# A nanobody against a DUF5703 family protein

Our surface was a helix, its flanking loops and nearby strands on a DUF5703 family protein from Propionibacteriaceae. Nothing was measured: structures were predicted, and binding changes reflected how a model rated each variant's interface.

The target: MSGAEFEVGQINLPRWVTNKQVQRVLTDQAEHGGWELMRLRQYRDGSRQAWLRRKIIKVRPTLYA

The starting nanobody: DVQLVESGGGLVQPGGSLRLSCAASGFTISTATMGWFRQAPGKEREFIGAIEPGDDNAFYAVSVKGRFTISRDNSKNTLYLQMNSLRPEDTAVYYCAAVIIDLGRASVEEYWGQGTLVTVSS

Backbone model:
Amino acid sequence: MSGAEFEVGQINLPRWVTNKQVQRVLTDQAEHGGWELMRLRQYRDGSRQAWLRRKIIKVRPTLYA
Amino acid sequence: DVQLVESGGGLVQPGGSLRLSCAASGFTISTATMGWFRQAPGKEREFIGAIEPGDDNAFYAVSVKGRFTISRDNSKNTLYLQMNSLRPEDTAVYYCAAVIIDLGRASVEEYWGQGTLVTVSS
């Protein structure tokens, strides 16, 4: 019961993808994939790495009777 | 499976024009960021330009701005590179690239074609 389970994702966005498109990708992941952005890092070469999580929904038998 | 196949390369004189095609399969081109790159002998791969999904906005490297135009035909699932006012320094293997989003796994995948050779020589 304690501690929700999360699946974790990591995406790499090459430097040739614009900042506008990075925002679009992250928004699409949140709105349509259910992902939550945990961290976004931009490197000196312009590439970025994003770490995402999404809560795992498990159907649990109701057995508290 | 995702596949990108470039075509249209060849020999052209300086000042000439050439149109490259990139036929895509395994995904819908209108939903991806698509780009063109080139690699001249002995050099690193160079970004040429890209086109954004949805609104057909394109942007270009300074070295080709005003001479090259990126477009796509969604009905043929094909990306194009129109190259005008070609110069010898444009000689390279030209590659098509795609960035595809996988919402089910929170992934962004980068795919590349095998390239098509353009030679600009008198």
């Amino acid at each position: 019961m304690s501690g929700a389970e999360f699946e974790v994702g990591q995406i790499n966005l090459p430097r040739w993808v614009t900042n506008k498109q990075v925002q679009r990708v992250l928004t699409d992941q949140a709105e349509h994939g259910g992902w939550e952005l945990m961290r976004l890092r931009q490197y000196r070469d312009g590439s970025r790495q994003a770490w995402l999580r999404r809560k795992i929904i498990k159907v649990r038998p109701t057995l508290y009777a | 499976d995702v596949q990108l196949v470039e075509s249209g390369g060849g020999l052209v004189q300086p000042g000439g024009s050439l149109r490259l095609s990139c036929a895509a399969s395994g995904f819908t081109i209108s939903t991806a960021t698509m780009g063109w790159f080139r690699q001249a002998p002995g050099k690193e791969r160079e970004f040429i330009g890209a086109i954004e999904p949805g609104d057909d906005n394109a942007f270009y490297a300074v070295s080709v701005k005003g001479r090259f135009t990126i477009s796509r035909d969604n009905s043929k699932n094909t990306l194009y590179l129109q190259m005008n006012s070609l110069r010898p320094e444009d000689t390279a293997v030209y590659y098509c690239a795609a960035v595809i989003i996988d919402l089910g796994r929170a992934s962004v995948e980068e795919y590349w074609g095998q390239g098509t050779l353009v030679t600009v020589s008198s």

Numbering ran sequentially along each chain, without an antibody scheme. Each trial mutated the best design so far, the parent, and only improvements were carried forward.

## Trial 1: P53A and A106P

The starting nanobody had no reliable placement, so its Pro53 in CDR2 and Ala106 in CDR3 had no assignable partners. Predicted binding was essentially unchanged. Ala53 made a backbone hydrogen bond to target Arg24, and Pro106 lay against target Gly9, Trp35 and Leu52, without evident benefit.

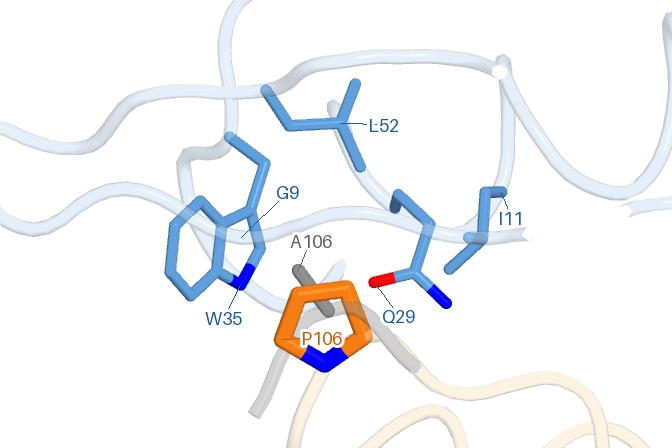
A106P near target Gly9, Trp35 and Leu52, with the old side chain gray, the new orange and target residues blue. Here and below, any dashes link polar atoms that lie close in one sampled model; some don't hold up in repeat predictions, and the text doesn't count them.

## Trial 2: I101L and E110W

Both mutations replaced CDR3 residues whose partners were unknown. The variant scored below the parent. It could not be placed reliably either, so contacts offered no explanation.

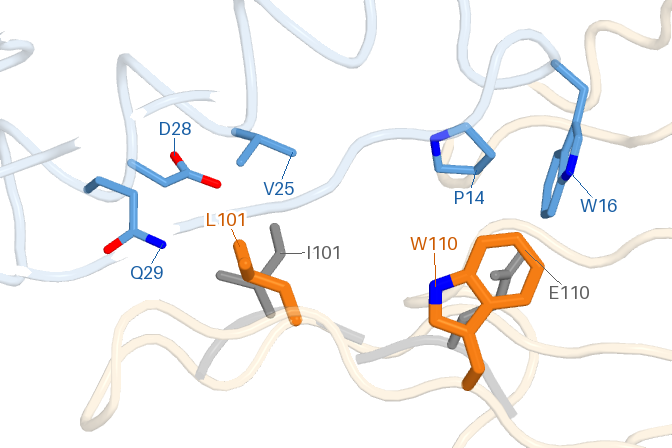
I101L and E110W near target Pro14, Trp16 and Val25.

## Trial 3: N57R and V108A

Still without contacts to consult, we saw CDR2 gain a charge and CDR3 lose bulk. Predicted affinity stayed about the same, and the placement remained uncertain.

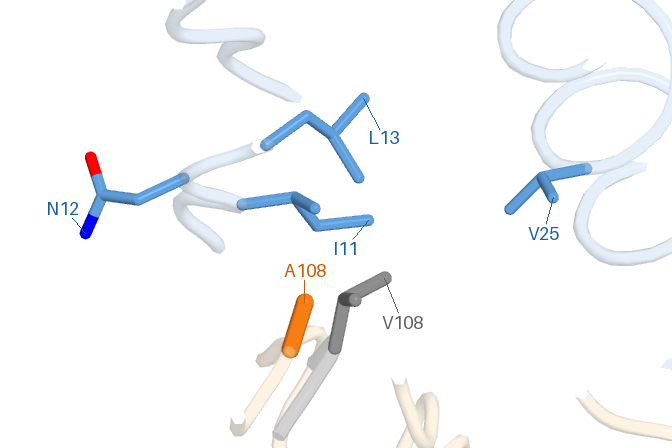
V108A near target Ile11 and Leu13.

## Trial 4: L103R and A106E

Opposite charges replaced two nonpolar CDR3 residues with no known partners. The pair was predicted to impair binding, and no dependable complex emerged to suggest why.

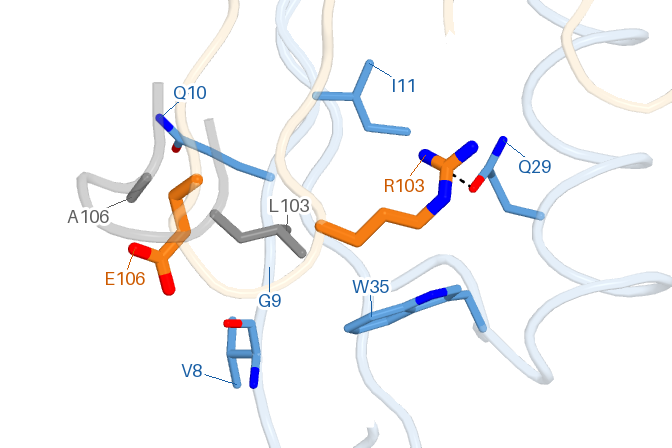
L103R and A106E near target Gln29 and Trp35, with the old binder overlaid on the new pose.

## Trial 5: F59R and L103R

Arginines replaced Phe59 in CDR2 and Leu103 in CDR3, neither with established contacts. Predicted affinity increased greatly, and this became the parent.

Now we had a defined complex. Arg59 hydrogen-bonded to the backbone of target Trp16 and rested against Thr18. Arg103 lay against target Asp28 and His32, forming a salt bridge with the aspartate. The arginines plausibly anchored opposite ends of the site, although neither was tested alone, and L103R had not sufficed alongside A106E.

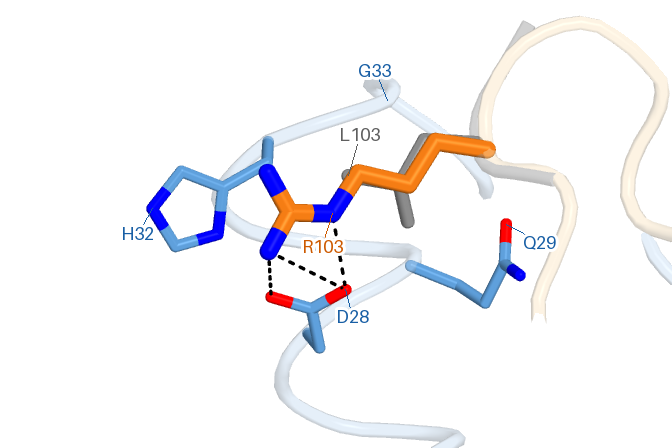
L103R near target Asp28 and His32.

## Trial 6: A97Q and A106S

In CDR3, Ala97 sat against target Trp16, and Ala106 against target Trp35. The variant was a far poorer predicted binder and lost its reliable placement. Those aromatic rings may have preferred small nonpolar neighbours to larger, polar ones.

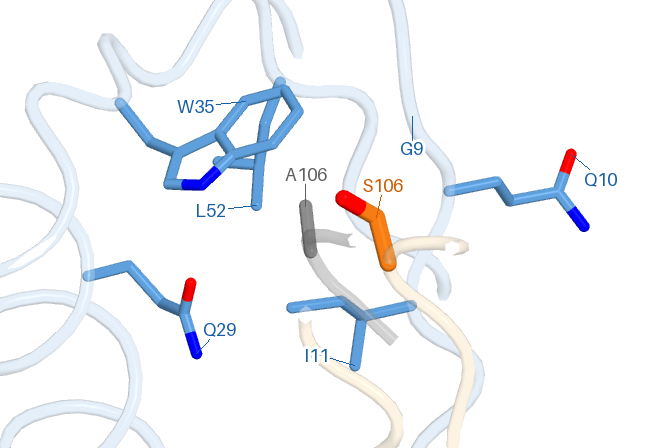
A106S near target Gln29 and Trp35.

## Trial 7: G35Y and R105F

The binder's Gly35 in CDR1 grazed target Trp16, while Arg105 in CDR3 brushed target Trp35. Predicted binding was sharply reduced, leaving no trustworthy complex. Tyrosine may have filled space that Trp16 needed.

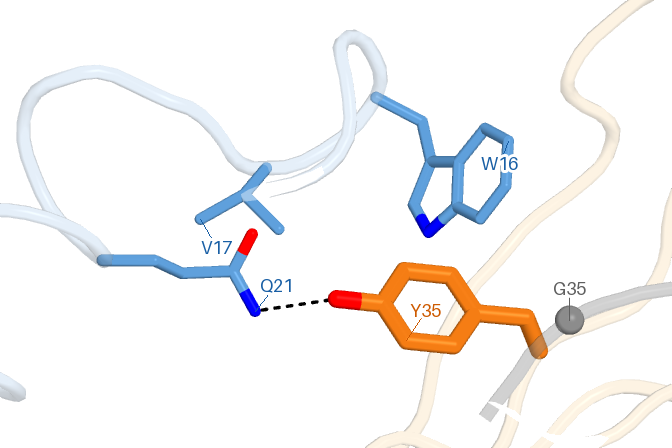
G35Y near target Trp16, Val17 and Gln21.

## Trial 8: T33I and R105N

Thr33 in CDR1 contacted target Trp16 and Val17; Arg105 only skimmed target Trp35. These mutations were predicted to improve binding, and both were kept.

Ile33 additionally reached target Gln21, while Asn105 lightly met target Gln29 and Trp35. Arg103 gained a hydrogen bond to target His32, and binder residues 104 and 106 gained backbone bonds to Gln29. Fuller packing and a better-seated CDR3 perhaps outweighed the loss of binder Glu52's bonds to target Thr18.

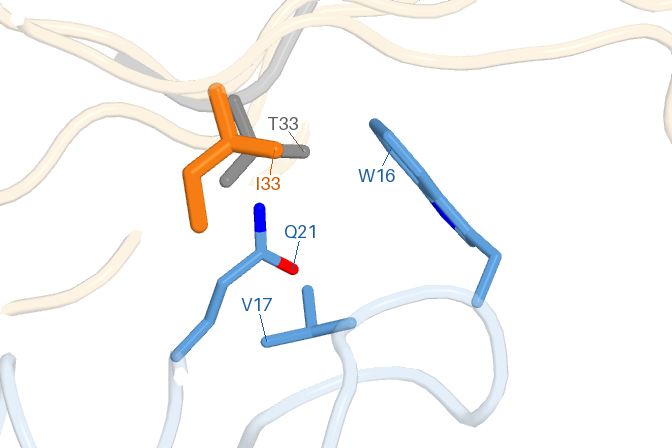
T33I near target Trp16, Val17 and Gln21.

## Trial 9: R59L and R103T

Arg59 held target Trp16 and Thr18, and Arg103 held target Asp28 and His32. The variant scored far below the parent. Leu59 scarcely reached Thr18; Thr103 still met the helix but lacked the salt bridge and His32 hydrogen bond. Neighbouring backbone bonds also disappeared, suggesting that long hydrogen-bond donors suited one or both positions.

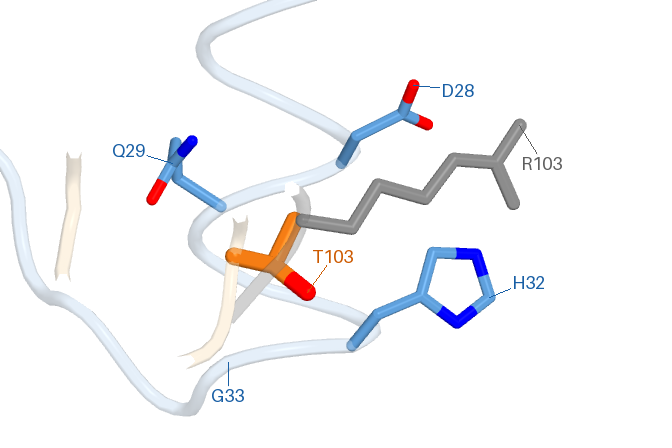
R103T near target Asp28, Gln29 and His32.

## Trial 10: E52D and G104S

Glu52 in CDR2 grazed target Thr18 and Gln21, while Gly104 in CDR3 made backbone hydrogen bonds to target Gln29, Trp35 and Arg54. The result was a better predicted binder and the next parent.

The shorter Asp52 settled against Gln21. Ser104 added contact with target His32 and kept the Trp35 and Arg54 bonds, while binder Arg103 took up a backbone bond to Gln29. Closer packing at either position could have helped.

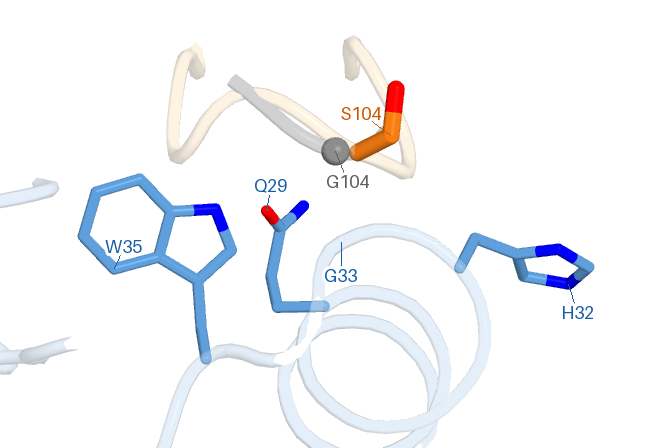
G104S near target Gln29, His32 and Trp35.

## Trial 11: A50L and G54Q

Within CDR2, Ala50 touched target Trp16, and Gly54 had no consistent partner. Predicted affinity decreased. Leu50 still met Trp16 and Gln54 found no steady contact, but binder Arg59 lost its bond to Trp16. Leucine's bulk may have disturbed that region, despite new polar contacts from binder Asp52 to target Gln21 and Arg24.

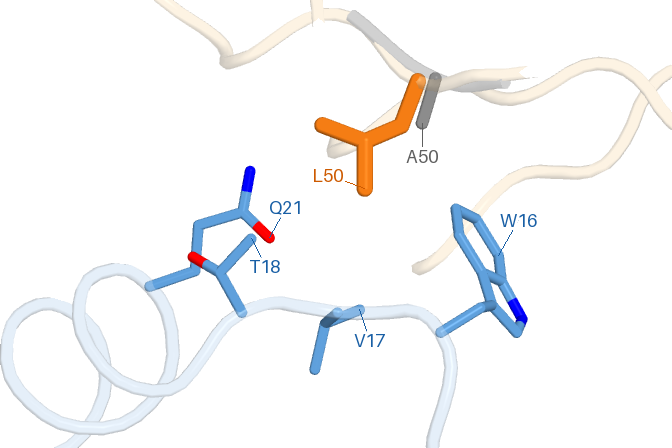
A50L near target Trp16 and Thr18.

## Trial 12: R103L and S104R

Arg103 engaged target Asp28, Gln29 and His32; Ser104 engaged target His32, Trp35 and Arg54. Predicted binding was greatly reduced. Leu103 turned toward target Leu26, Trp35 and Leu52, and Arg104 merely brushed Trp35. Hydrophobic contact apparently could not replace the hold on Asp28 and His32.

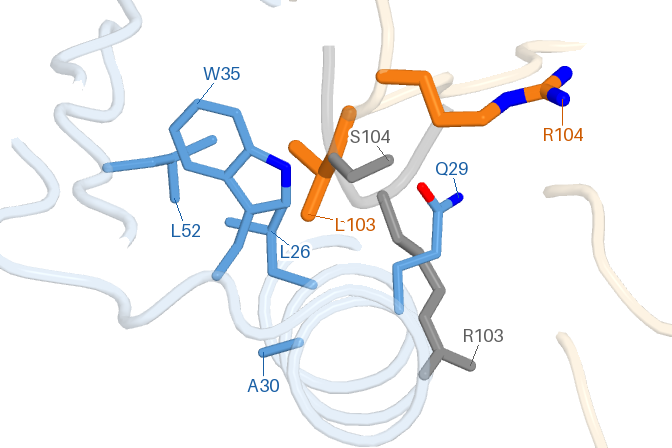
R103L and S104R near target Leu26, Trp35 and Leu52, with the old binder overlaid on the new pose.

## Trial 13: S104G and N105S

Ser104 rested against target His32, while Asn105 skimmed target Gln29, Trp35 and Arg54. This variant was a poorer predicted binder. Ser105 stayed peripheral, and Gly104 kept only its backbone bond to Arg54. Losing the His32 contact and the backbone bond to Trp35 probably contributed.

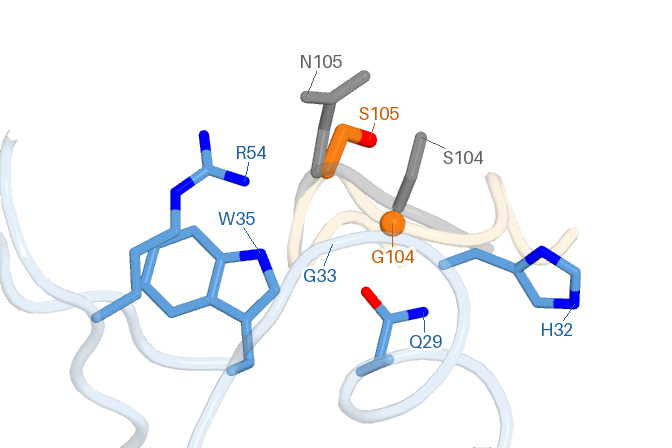
S104G and N105S near target His32, Trp35 and Arg54.

## Trial 14: N105A and V108R

Asn105 had only those light contacts, whereas Val108, further along CDR3, covered target Ile11 and Leu13. Predicted affinity decreased steeply. Ala105 grazed target Gly9 and Trp35, and Arg108 hydrogen-bonded to the backbone of target Asn12. That was probably a poor exchange for covering the strand's hydrophobic patch.

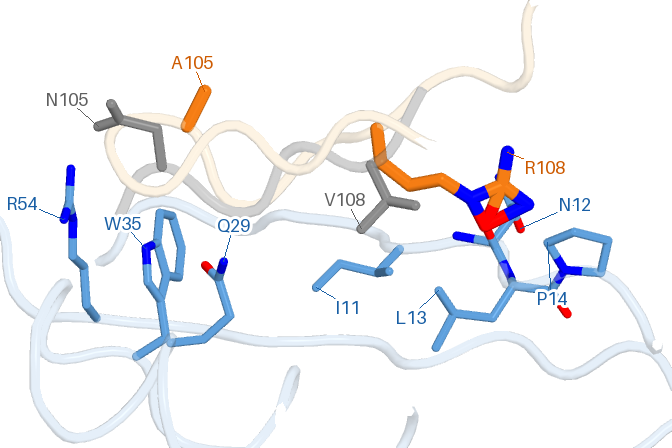
N105A and V108R near target Ile11, Asn12, Leu13 and Trp35.

## Trial 15: R103L and S107G

Arg103 lay along target Asp28, Gln29 and His32, and nearby Ser107 just reached target Ile11. The pair was predicted to impair binding severely. The nanobody shifted, Leu103 met target Leu26 and Trp35, and Gly107 had no stable partner. Leucine again abandoned Asp28 and His32, a likely cost, though glycine's flexibility may also have mattered.

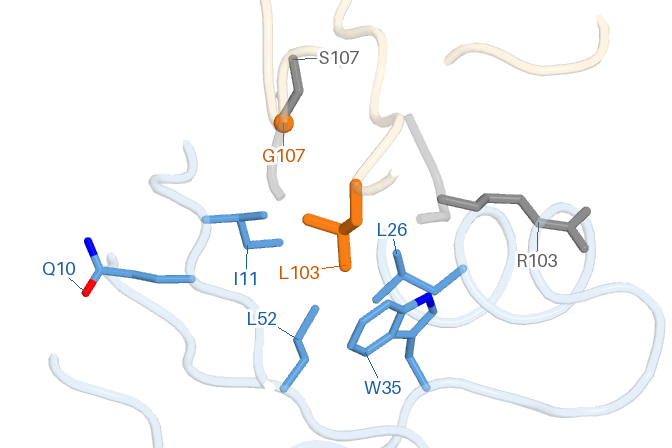
R103L and S107G near target Ile11, Leu26 and Trp35, with the old binder overlaid on the new pose.

## Trial 16: P53L and S104F

Pro53 made a backbone hydrogen bond to target Arg24; Ser104 contacted target His32, Trp35 and Arg54. The variant scored about level with the parent, which stayed. Leu53 leaned on Arg24 and made a backbone bond to target Gln21, while Phe104 preserved serine's contacts. The larger side chains perhaps offset hydrogen bonds lost at binder positions 102 and 103.

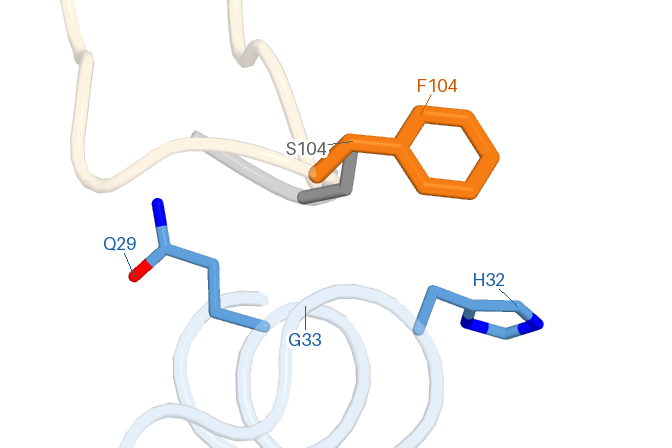
S104F near target Gln29, His32 and Gly33.

## Trial 17: G35R and E110D

The binder's Gly35 brushed target Trp16, while Glu110 in CDR3 hydrogen-bonded to that tryptophan and touched target Pro14. Predicted binding was much reduced, and the placement became unreliable. Arginine may have crowded Trp16, or aspartate may have been too short to reach it.

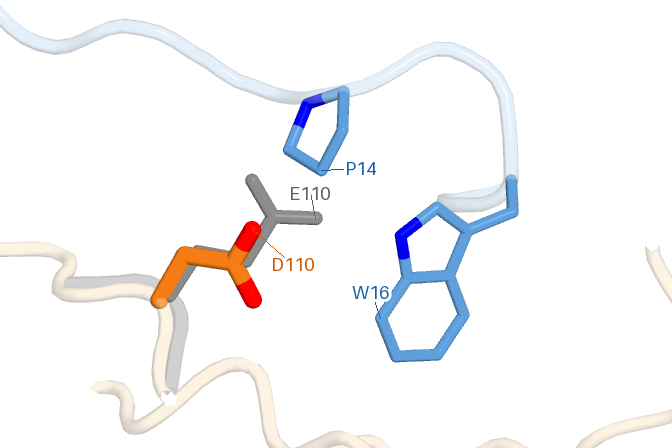
E110D near target Pro14 and Trp16, with the variant overlaid on the parent's pose.

## What the predictions favored

The best design came from trial 10 and carried T33I, E52D, F59R, L103R, G104S and R105N. It was a far better predicted binder than the start, with a confidently modelled interface.

Its sequence: DVQLVESGGGLVQPGGSLRLSCAASGFTISTAIMGWFRQAPGKEREFIGAIDPGDDNARYAVSVKGRFTISRDNSKNTLYLQMNSLRPEDTAVYYCAAVIIDRSNASVEEYWGQGTLVTVSS

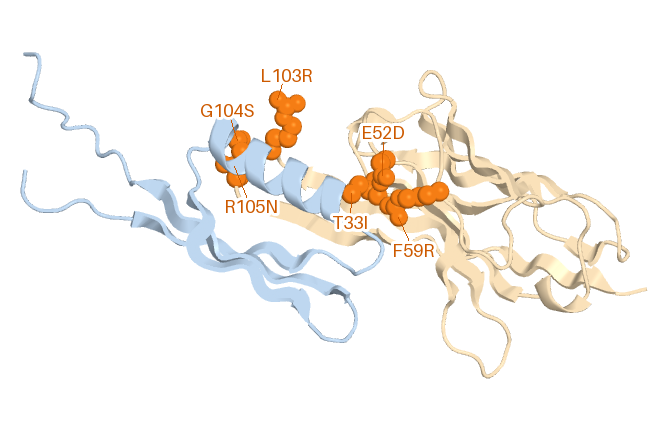
The final complex, with the target pale blue, the binder pale orange and mutated side chains as orange spheres.

So what did this target want? Because mutations came in pairs, individual preferences remained inferences. Around target Trp16, the predictions favored a roomy nonpolar pocket: the binder's framework Phe37 and Phe47, aliphatic Ile33 and Val99, and small residues at 35, 50 and 97. Long, polar Arg59 and Glu110 supplied hydrogen bonds at its rim.

Along the helix, they favored binder Asp52 against target Gln21, Ile101 against target Val25, and Arg103 against target Asp28 and His32. Position 104 suited a side chain touching His32, with serine retained and phenylalanine tolerated. CDR3 added backbone bonds to target Gln29, Trp35 and Arg54, while its compact, nonpolar Ala106 and Val108 covered target Trp35, Ile11 and Leu13.

The predictions argued against crowding the tryptophan pocket, replacing the arginines at 59 and 103 with shorter uncharged residues, or putting polar or charged side chains at 106 and 108.